Mutations in a minibinder modeled against a MarR-type protein from Arthrobacter

The surface covered by the binder was a patch of helices and loops on an HTH MarR-type domain-containing protein from Arthrobacter, with acidic, basic and nonpolar side chains lying close together. All structures and effects on binding described here were computed, and none was tested by experiment.

Target sequence: MTSATGNHLSDPEDLPMVDLLRRCSIYLAGVEKDLAEKAGLNTTDARALALIVEADAGVEAFSPRVLADVLDVSTASMTAVTDRLEKAGLVERRPNIADRRKICLHPTSHGSAVHVHIQSGLRETITESLAPLSAQDSDAFHRGLRALAQL

Starting binder, 63 residues: MIKTFKFEFENGIMKALAVFRKVYFTFEDDDGIEFEATIDYPNPEEITEEEAKELADKVLEAQ

Here is the predicted structure of the unmutated complex.
Amino acid sequence: MTSATGNHLSDPEDLPMVDLLRRCSIYLAGVEKDLAEKAGLNTTDARALALIVEADAGVEAFSPRVLADVLDVSTASMTAVTDRLEKAGLVERRPNIADRRKICLHPTSHGSAVHVHIQSGLRETITESLAPLSAQDSDAFHRGLRALAQL
Amino acid sequence: MIKTFKFEFENGIMKALAVFRKVYFTFEDDDGIEFEATIDYPNPEEITEEEAKELADKVLEAQ
């Protein structure tokens, strides 16, 4: 209702929405980092793997240049990422039979399984964190998140 | 969530990748000549096939 001068600066009930979202972002990034590290990956590698797995389901046109742009990294950094993923047996470079100049990145079955494992861990962590909420409050929270994601 | 589309045109194939506020297009004509284009799209995970096709048509027209 009101934020009187006598309120505590760290009162959790009065935290601005932007501060709450920032705290959630940091928390979720930490969870993702921990899950990726257990699979032998840094966060950038895990995010690249996720994109490769999700795109492979529908299109062969996923190039390293597009991946670099989506991840907001240099093409040199993306080369290092794909090299690490290939060395770990999570992705493979397939030669395009029609045009050998093209590099197509595809997940291996192991890469897909690692991606699913990381995603499941994130889902479980979020589910546990939100478990105390009623169904009504959980639904309202979900609607709020959808509104923000459309920014 | 990532959405992908494939559109067959009279003279080639357009592939689209909708992810994180953009749609990335790659067109390869029947002679193997390619071009790429990128269009800003605020909610790419909600893009429909019909909407993606409209963008693909515009991209091809712009060449």

A script chose the mutations, and each step was compared with the baseline, the best design up to that point. All mutations were in the binder, and residues numbered 47 or higher below belong to the target.

Step 1 introduced K15H, E34V and E36V, with a predicted loss of affinity. The mutations removed charges from strands 2 and 4. Neither the starting design nor the variant could be placed reliably on the target, so contacts offered no explanation. The starting design remained the baseline.

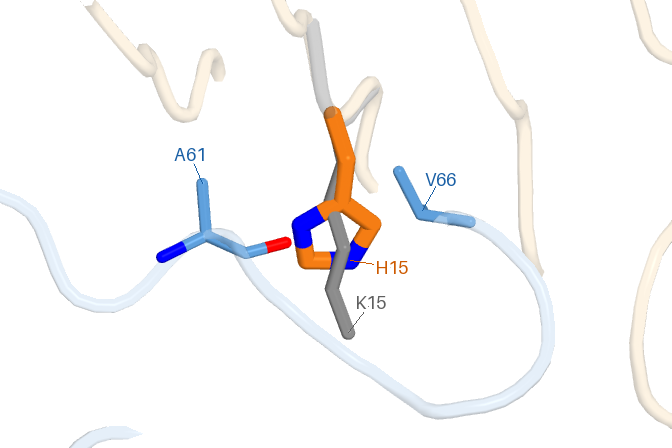
K15H near target A61 and V66, with the old binder laid onto the new pose, the old side chain gray, the new one orange and target residues blue. Only one of the repeated predictions is pictured each time, with dashes for its possible hydrogen bonds; the text goes by what most predictions agree on, which may be fewer bonds.

Step 2 combined I2V, T38K and E46V and gave a computed gain in affinity. A well-defined pose appeared, in which K38 on strand 4 formed a salt bridge with target D69. In the binder's loops, V2 rested against target E54 and V46 grazed L151. The charge pair was a plausible anchor, although no mutation was tested alone. All three were kept.

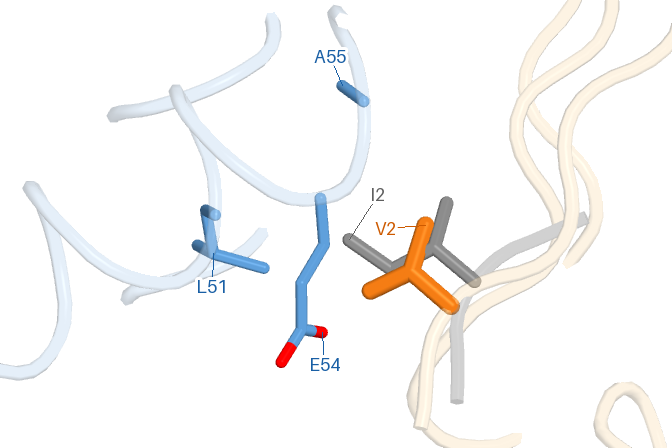
I2V with target L51, E54 and A55.

In step 3, A16V, E36D and D40K left predicted binding essentially unchanged. Position 16 still only brushed target F62, and position 40 made no lasting contact. The shorter D36 kept the salt bridge to target R65 but lost a hydrogen bond to S63, while binder K22 gained a salt bridge to D69. These changes may have offset each other, and the baseline stood.

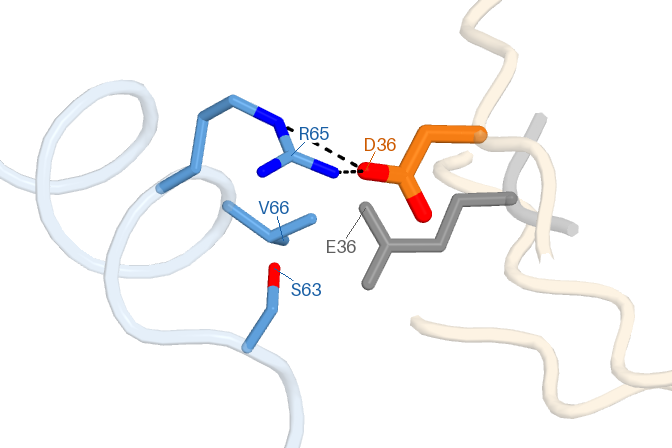
E36D with target S63, R65 and V66.

The step 4 variant, F5L with L17K and E28D, was expected to bind far less avidly than the baseline. No reliable pose remained. L17 on strand 2 had lain against target F62, whereas F5 and E28 had touched the target only lightly. Placing a charge against the aromatic ring was a likely cause, and the variant was discarded.

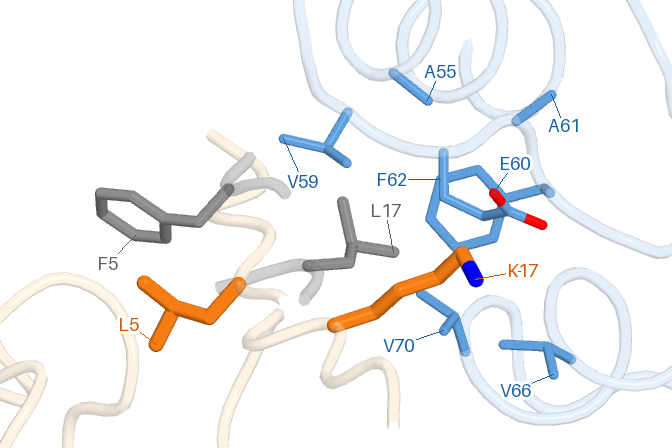
L17K and F5L with target A55, V59, E60, A61, F62, V66 and V70.

According to the model, V2P, F5L and K15F in step 5 had little effect on binding. P2 spread its contact from target E54 to L51 and A55. F15 lay against E60 but gave up the lysine's salt bridge to it and its contacts with A61 and F62, and binder E34 lost its salt bridge to K102. The baseline was retained. Since F5L was tolerated here, it probably did not account for step 4 by itself.

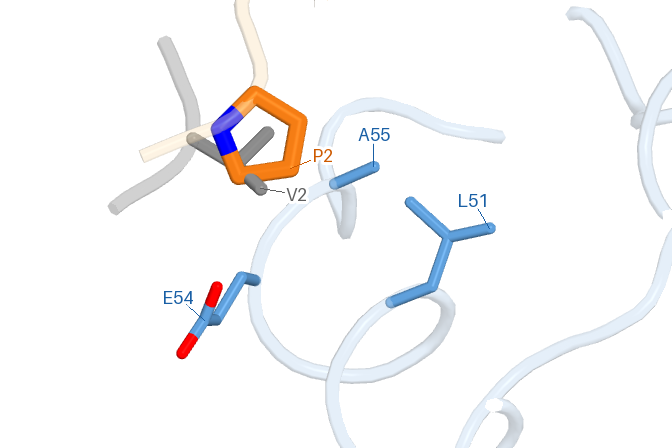
V2P with target L51, E54 and A55.

With F20E and T26H in step 6, predicted affinity was higher. Loop position 20 exchanged nonpolar contact with target V70 for a salt bridge to R47. On strand 3, T26 had scarcely reached the target, whereas the larger H26 ring settled against A61 and F62. Binder Y24 also gained contact with F62, although K15 lost its own and E36 lost its bridge to R65. Either mutation could have driven the gain, and both entered the baseline.

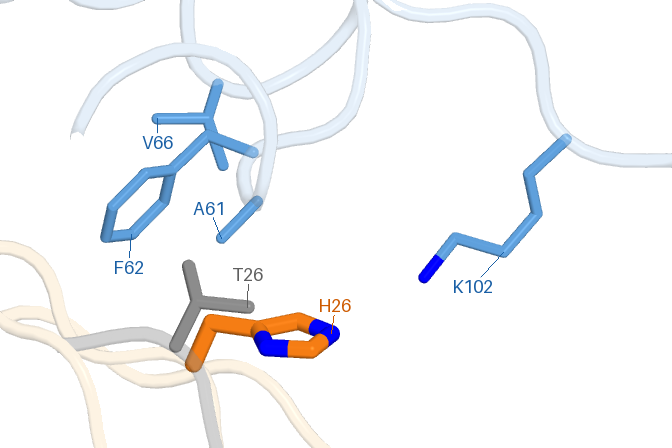
T26H with target A61, F62, V66 and K102.

Step 7 introduced A16K and Y24Q, with a large predicted loss of affinity. The binder no longer had a dependable placement. Y24 had covered target F62, V66, D69 and V70 and hydrogen-bonded to D69. Glutamine can form such a bond but lacks the broad ring, which suggested that lost packing mattered. A lysine at position 16, near F62, may also have contributed. Neither was kept.

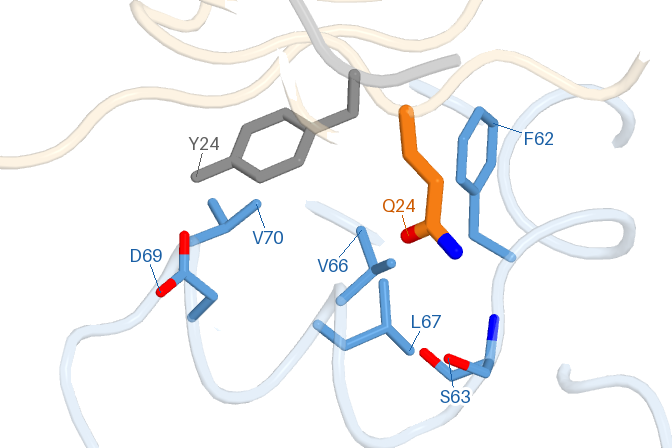
Y24Q with target F62, V66, D69 and V70, the variant laid onto the earlier pose.

Step 8 combined V2Y, K15R and Y24R and gave a large computed loss in affinity. The pose again became uncertain. Arginine at position 24 could in principle pair with target D69, but would bring charge onto the neighboring nonpolar residues. Tyrosine may also have been too bulky for the site of V2 against E54 and A55, and R15 replaced a lysine resting on A61. The baseline was unchanged.

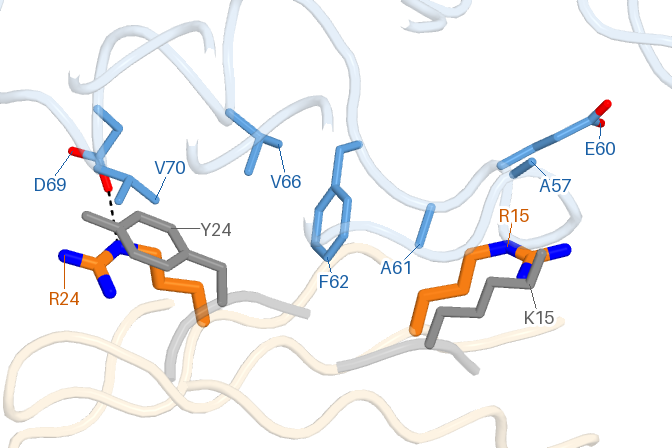
Y24R and K15R with target E60, A61, F62, V66, D69 and V70.

In step 9, A16R and H26E pushed predicted binding sharply downward. Both put charges where the baseline had approached target F62, and no credible pose was found. Glutamate was probably a poor substitute for the ring lying on A61 and F62. As in step 7, however, a long basic residue at position 16 could have been responsible. Both were dropped.

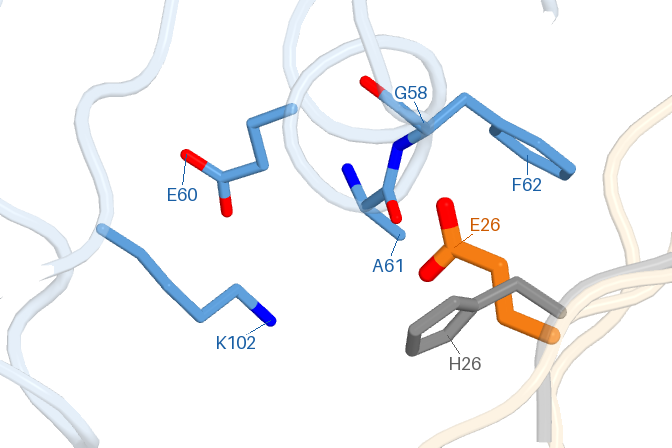
H26E with target E60, A61, F62 and K102, the variant laid onto the earlier pose.

The step 10 variant, H26F with K38T, was expected to bind less avidly than the baseline. Restoring threonine removed the salt bridge to target D69. The binder shifted, and F26 lay on V66 instead of A61 and F62. Binder E36 regained R65, but Y24 lost F62 and E28 lost its bridge to K102. The result was consistent with a useful role for K38, without isolating it, and the variant was set aside.

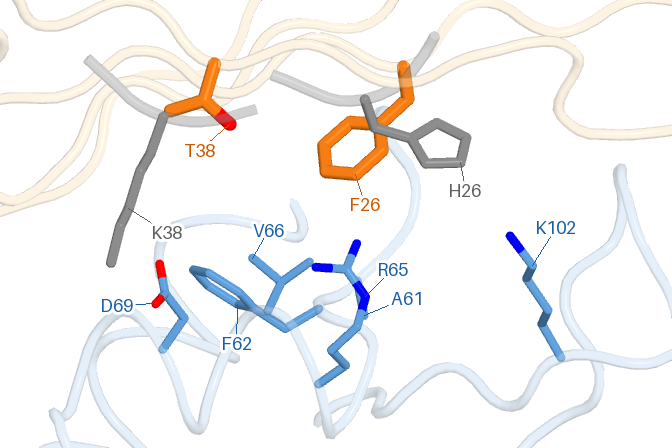
H26F and K38T with target A61, F62, R65, V66, D69 and K102.

According to the model, K6Q, E34S and P44A in step 11 likely enhanced binding. None of the new side chains held a persistent target contact, and S34 on strand 4 gave up a salt bridge to K102. The only added contact was between binder V2 and target L51, so the interface did not readily explain the gain. All three were carried forward.

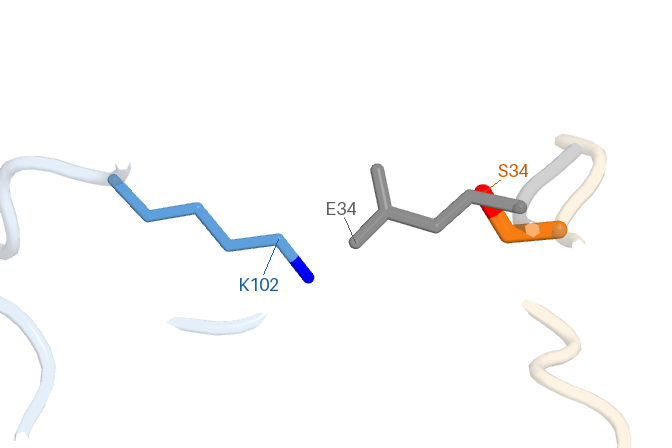
E34S with target K102.

With E20A and E36Q in step 12, predicted affinity was lower. Alanine could not maintain the salt bridge to target R47. E36 had hydrogen-bonded to both the side chain and the backbone of S63, whereas the neutral Q36 only skimmed A61, S63 and V66. One or both carboxylates therefore seemed useful, and the baseline kept them.

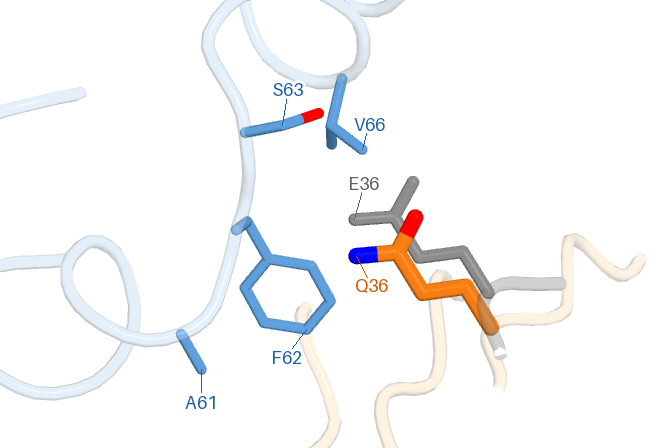
E36Q with target A61, F62, S63 and V66.

Step 13 introduced E28V alone, with a predicted gain of affinity. This strand 3 position traded a salt bridge with target K102 for packing against D99. The binder shifted, bringing V2 onto F62 and letting T4 hydrogen-bond to the V59 backbone, while K15 left A61. Removing a negative charge near D99, or adding a residue well suited to a strand, may have favored the new fit. V28 joined the baseline.

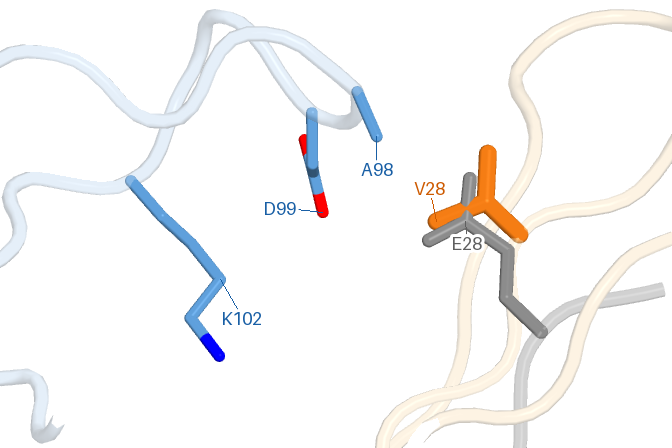
E28V with target A98, D99 and K102.

Step 14 tested V46Q alone and gave a large computed loss in affinity. The longer glutamine made fuller contact with target L151 than valine had, and binder N43 gained a hydrogen bond to Q150. These added contacts did not explain the loss, which cautioned against judging a design by contacts alone. V46 was retained.

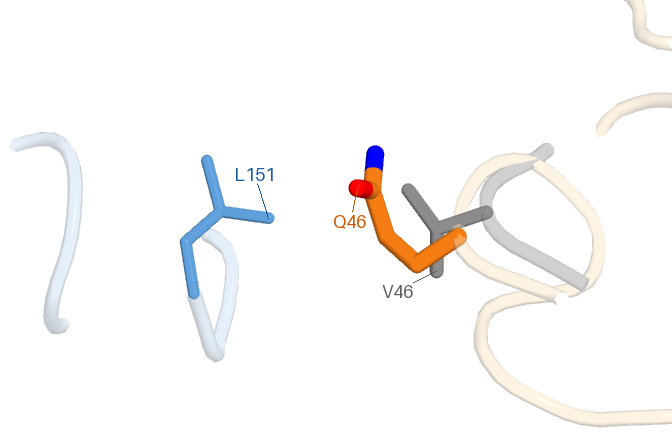
V46Q with target L151.

In step 15, V19L, E20K and K22Y drove predicted binding steeply downward. The variant had no trustworthy pose. E20K put a positive charge where glutamate had paired with target R47, making repulsion a likely factor. Leucine may also have crowded the site of V19 against F62 and V70, whereas K22 had been only marginally in touch with D69. None was adopted.

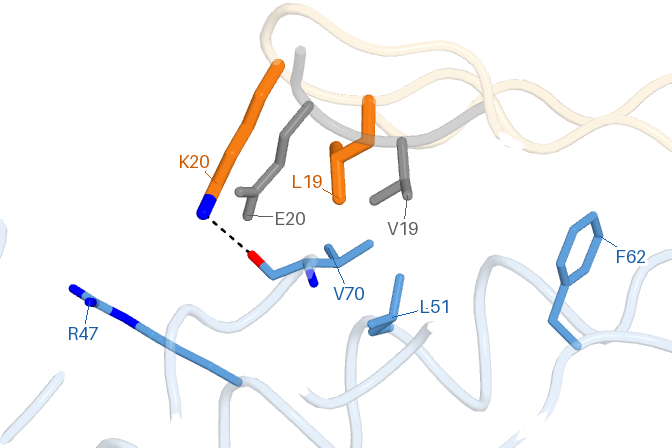
V19L and E20K with target R47, L51, F62 and V70.

The step 16 variant, K15H with Y24K, was expected to bind far less avidly than the baseline. K15 had rested on target E60, and Y24 on V66, D69 and V70, but the variant could not be positioned with confidence. Glutamine, arginine and lysine at position 24 had now each accompanied loss of the pose. This pointed to a need for the ring, although other mutations were always present. The baseline stood.

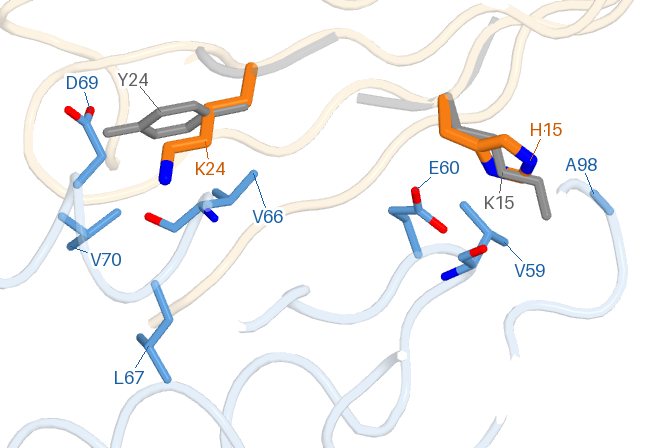
Y24K and K15H with target E60, V66, D69 and V70, the variant laid onto the earlier pose.

According to the model, K22R, S34D and K38R in step 17 likely diminished binding. Both arginines formed salt bridges with target D69, and D34 formed one with K102. However, S34's hydrogen bond to D99 and K38's packing on D69 disappeared, and the binder shifted, undoing the V2 and T4 contacts gained in step 13. The added charge pairs apparently did not compensate, and the variant was not kept.

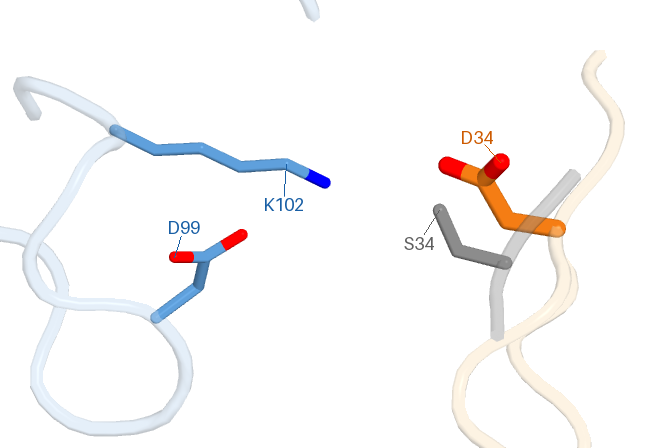
S34D with target D99 and K102.

With K15Q, L17I and E36D in step 18, predicted affinity was higher. The amide of Q15, able to donate and accept hydrogen bonds, engaged target E60 and N96. I17 added A61 to the leucine's contacts with E60 and F62, while D36 kept the bridge to R65 but not K102. Binder T4 gained a hydrogen bond to the E60 backbone, and I13 and V28 reached A98. A closer fit of strand 2 was a plausible cause, although no mutation was isolated. All three were kept.

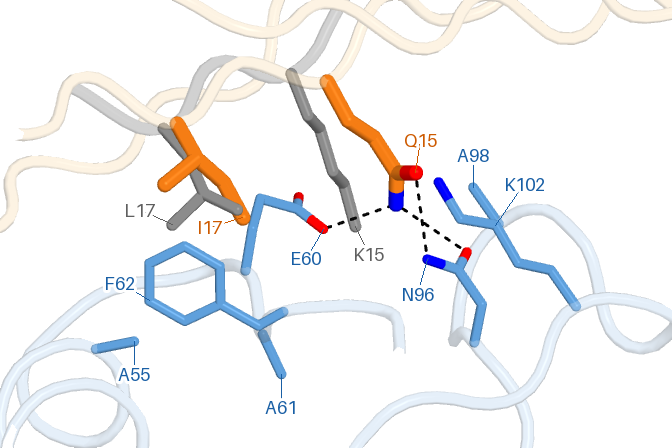
L17I and K15Q with target E60, A61, F62, N96, A98 and K102.

Step 19 introduced Q15E, G32A and D36Y, with a large predicted loss of affinity. No dependable pose survived, and each mutation offered a possible reason. E15 put a negative charge beside target E60, and Y36 could not form the salt bridge to R65. Alanine may have disturbed the backbone at G32, which had hydrogen-bonded to R101. The baseline was unchanged.

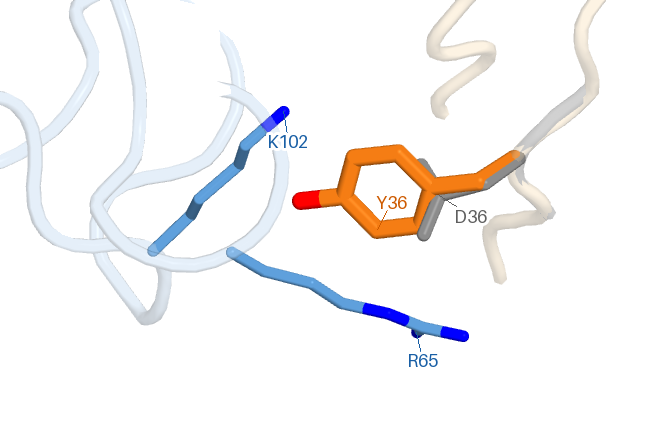
D36Y with target R65 and K102, the variant laid onto the earlier pose.

The best design overall was that of step 18, which had a confidently modeled interface and was predicted to bind far better than the starting design.

Final binder: MVKTFQFEFENGIMQAIAVERKVYFHFVDDDGISFDAKIDYPNAEVITEEEAKELADKVLEAQ

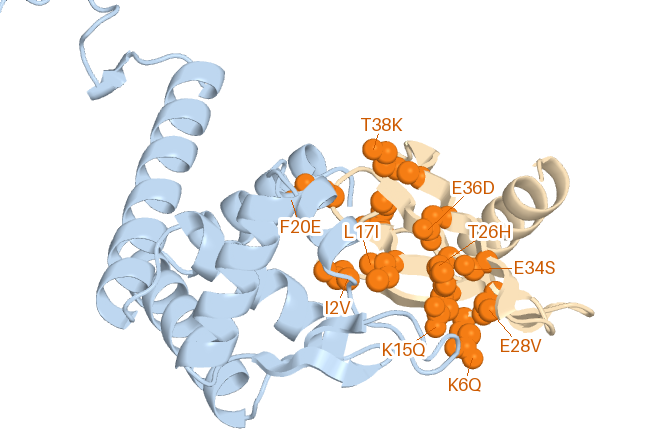
The final complex, with the target pale blue, the binder pale orange and side chains that differ from the start as orange spheres.

Taken together, the predictions favored a binder that covered target F62, V66 and V70 with uncharged side chains. Compact nonpolar residues at binder positions 2, 17 and 19 met F62, and Y24 lay across V66 and V70 while hydrogen-bonding to D69. I13 and V28 covered A98, with V28 the only gain traced to a single mutation. Around these, the models favored complementary charges: E20 for R47, an acid at position 36 for R65, and K38 for D69. The target's loops were met by neutral hydrogen-bonding groups, with T4 at the V59 and E60 backbone, Q15 at E60 and N96, H26 at D99 and K102, and the G32 backbone at R101.

The predictions argued against glutamine at position 46 and, less directly because the mutations came in groups, against replacing Y24, placing charges at positions 16, 17 or 26, and setting like charges opposite R47 or E60. Extra salt bridges did not reliably improve predicted binding, and appeared to be worthwhile only when they preserved the fit of the surrounding interface.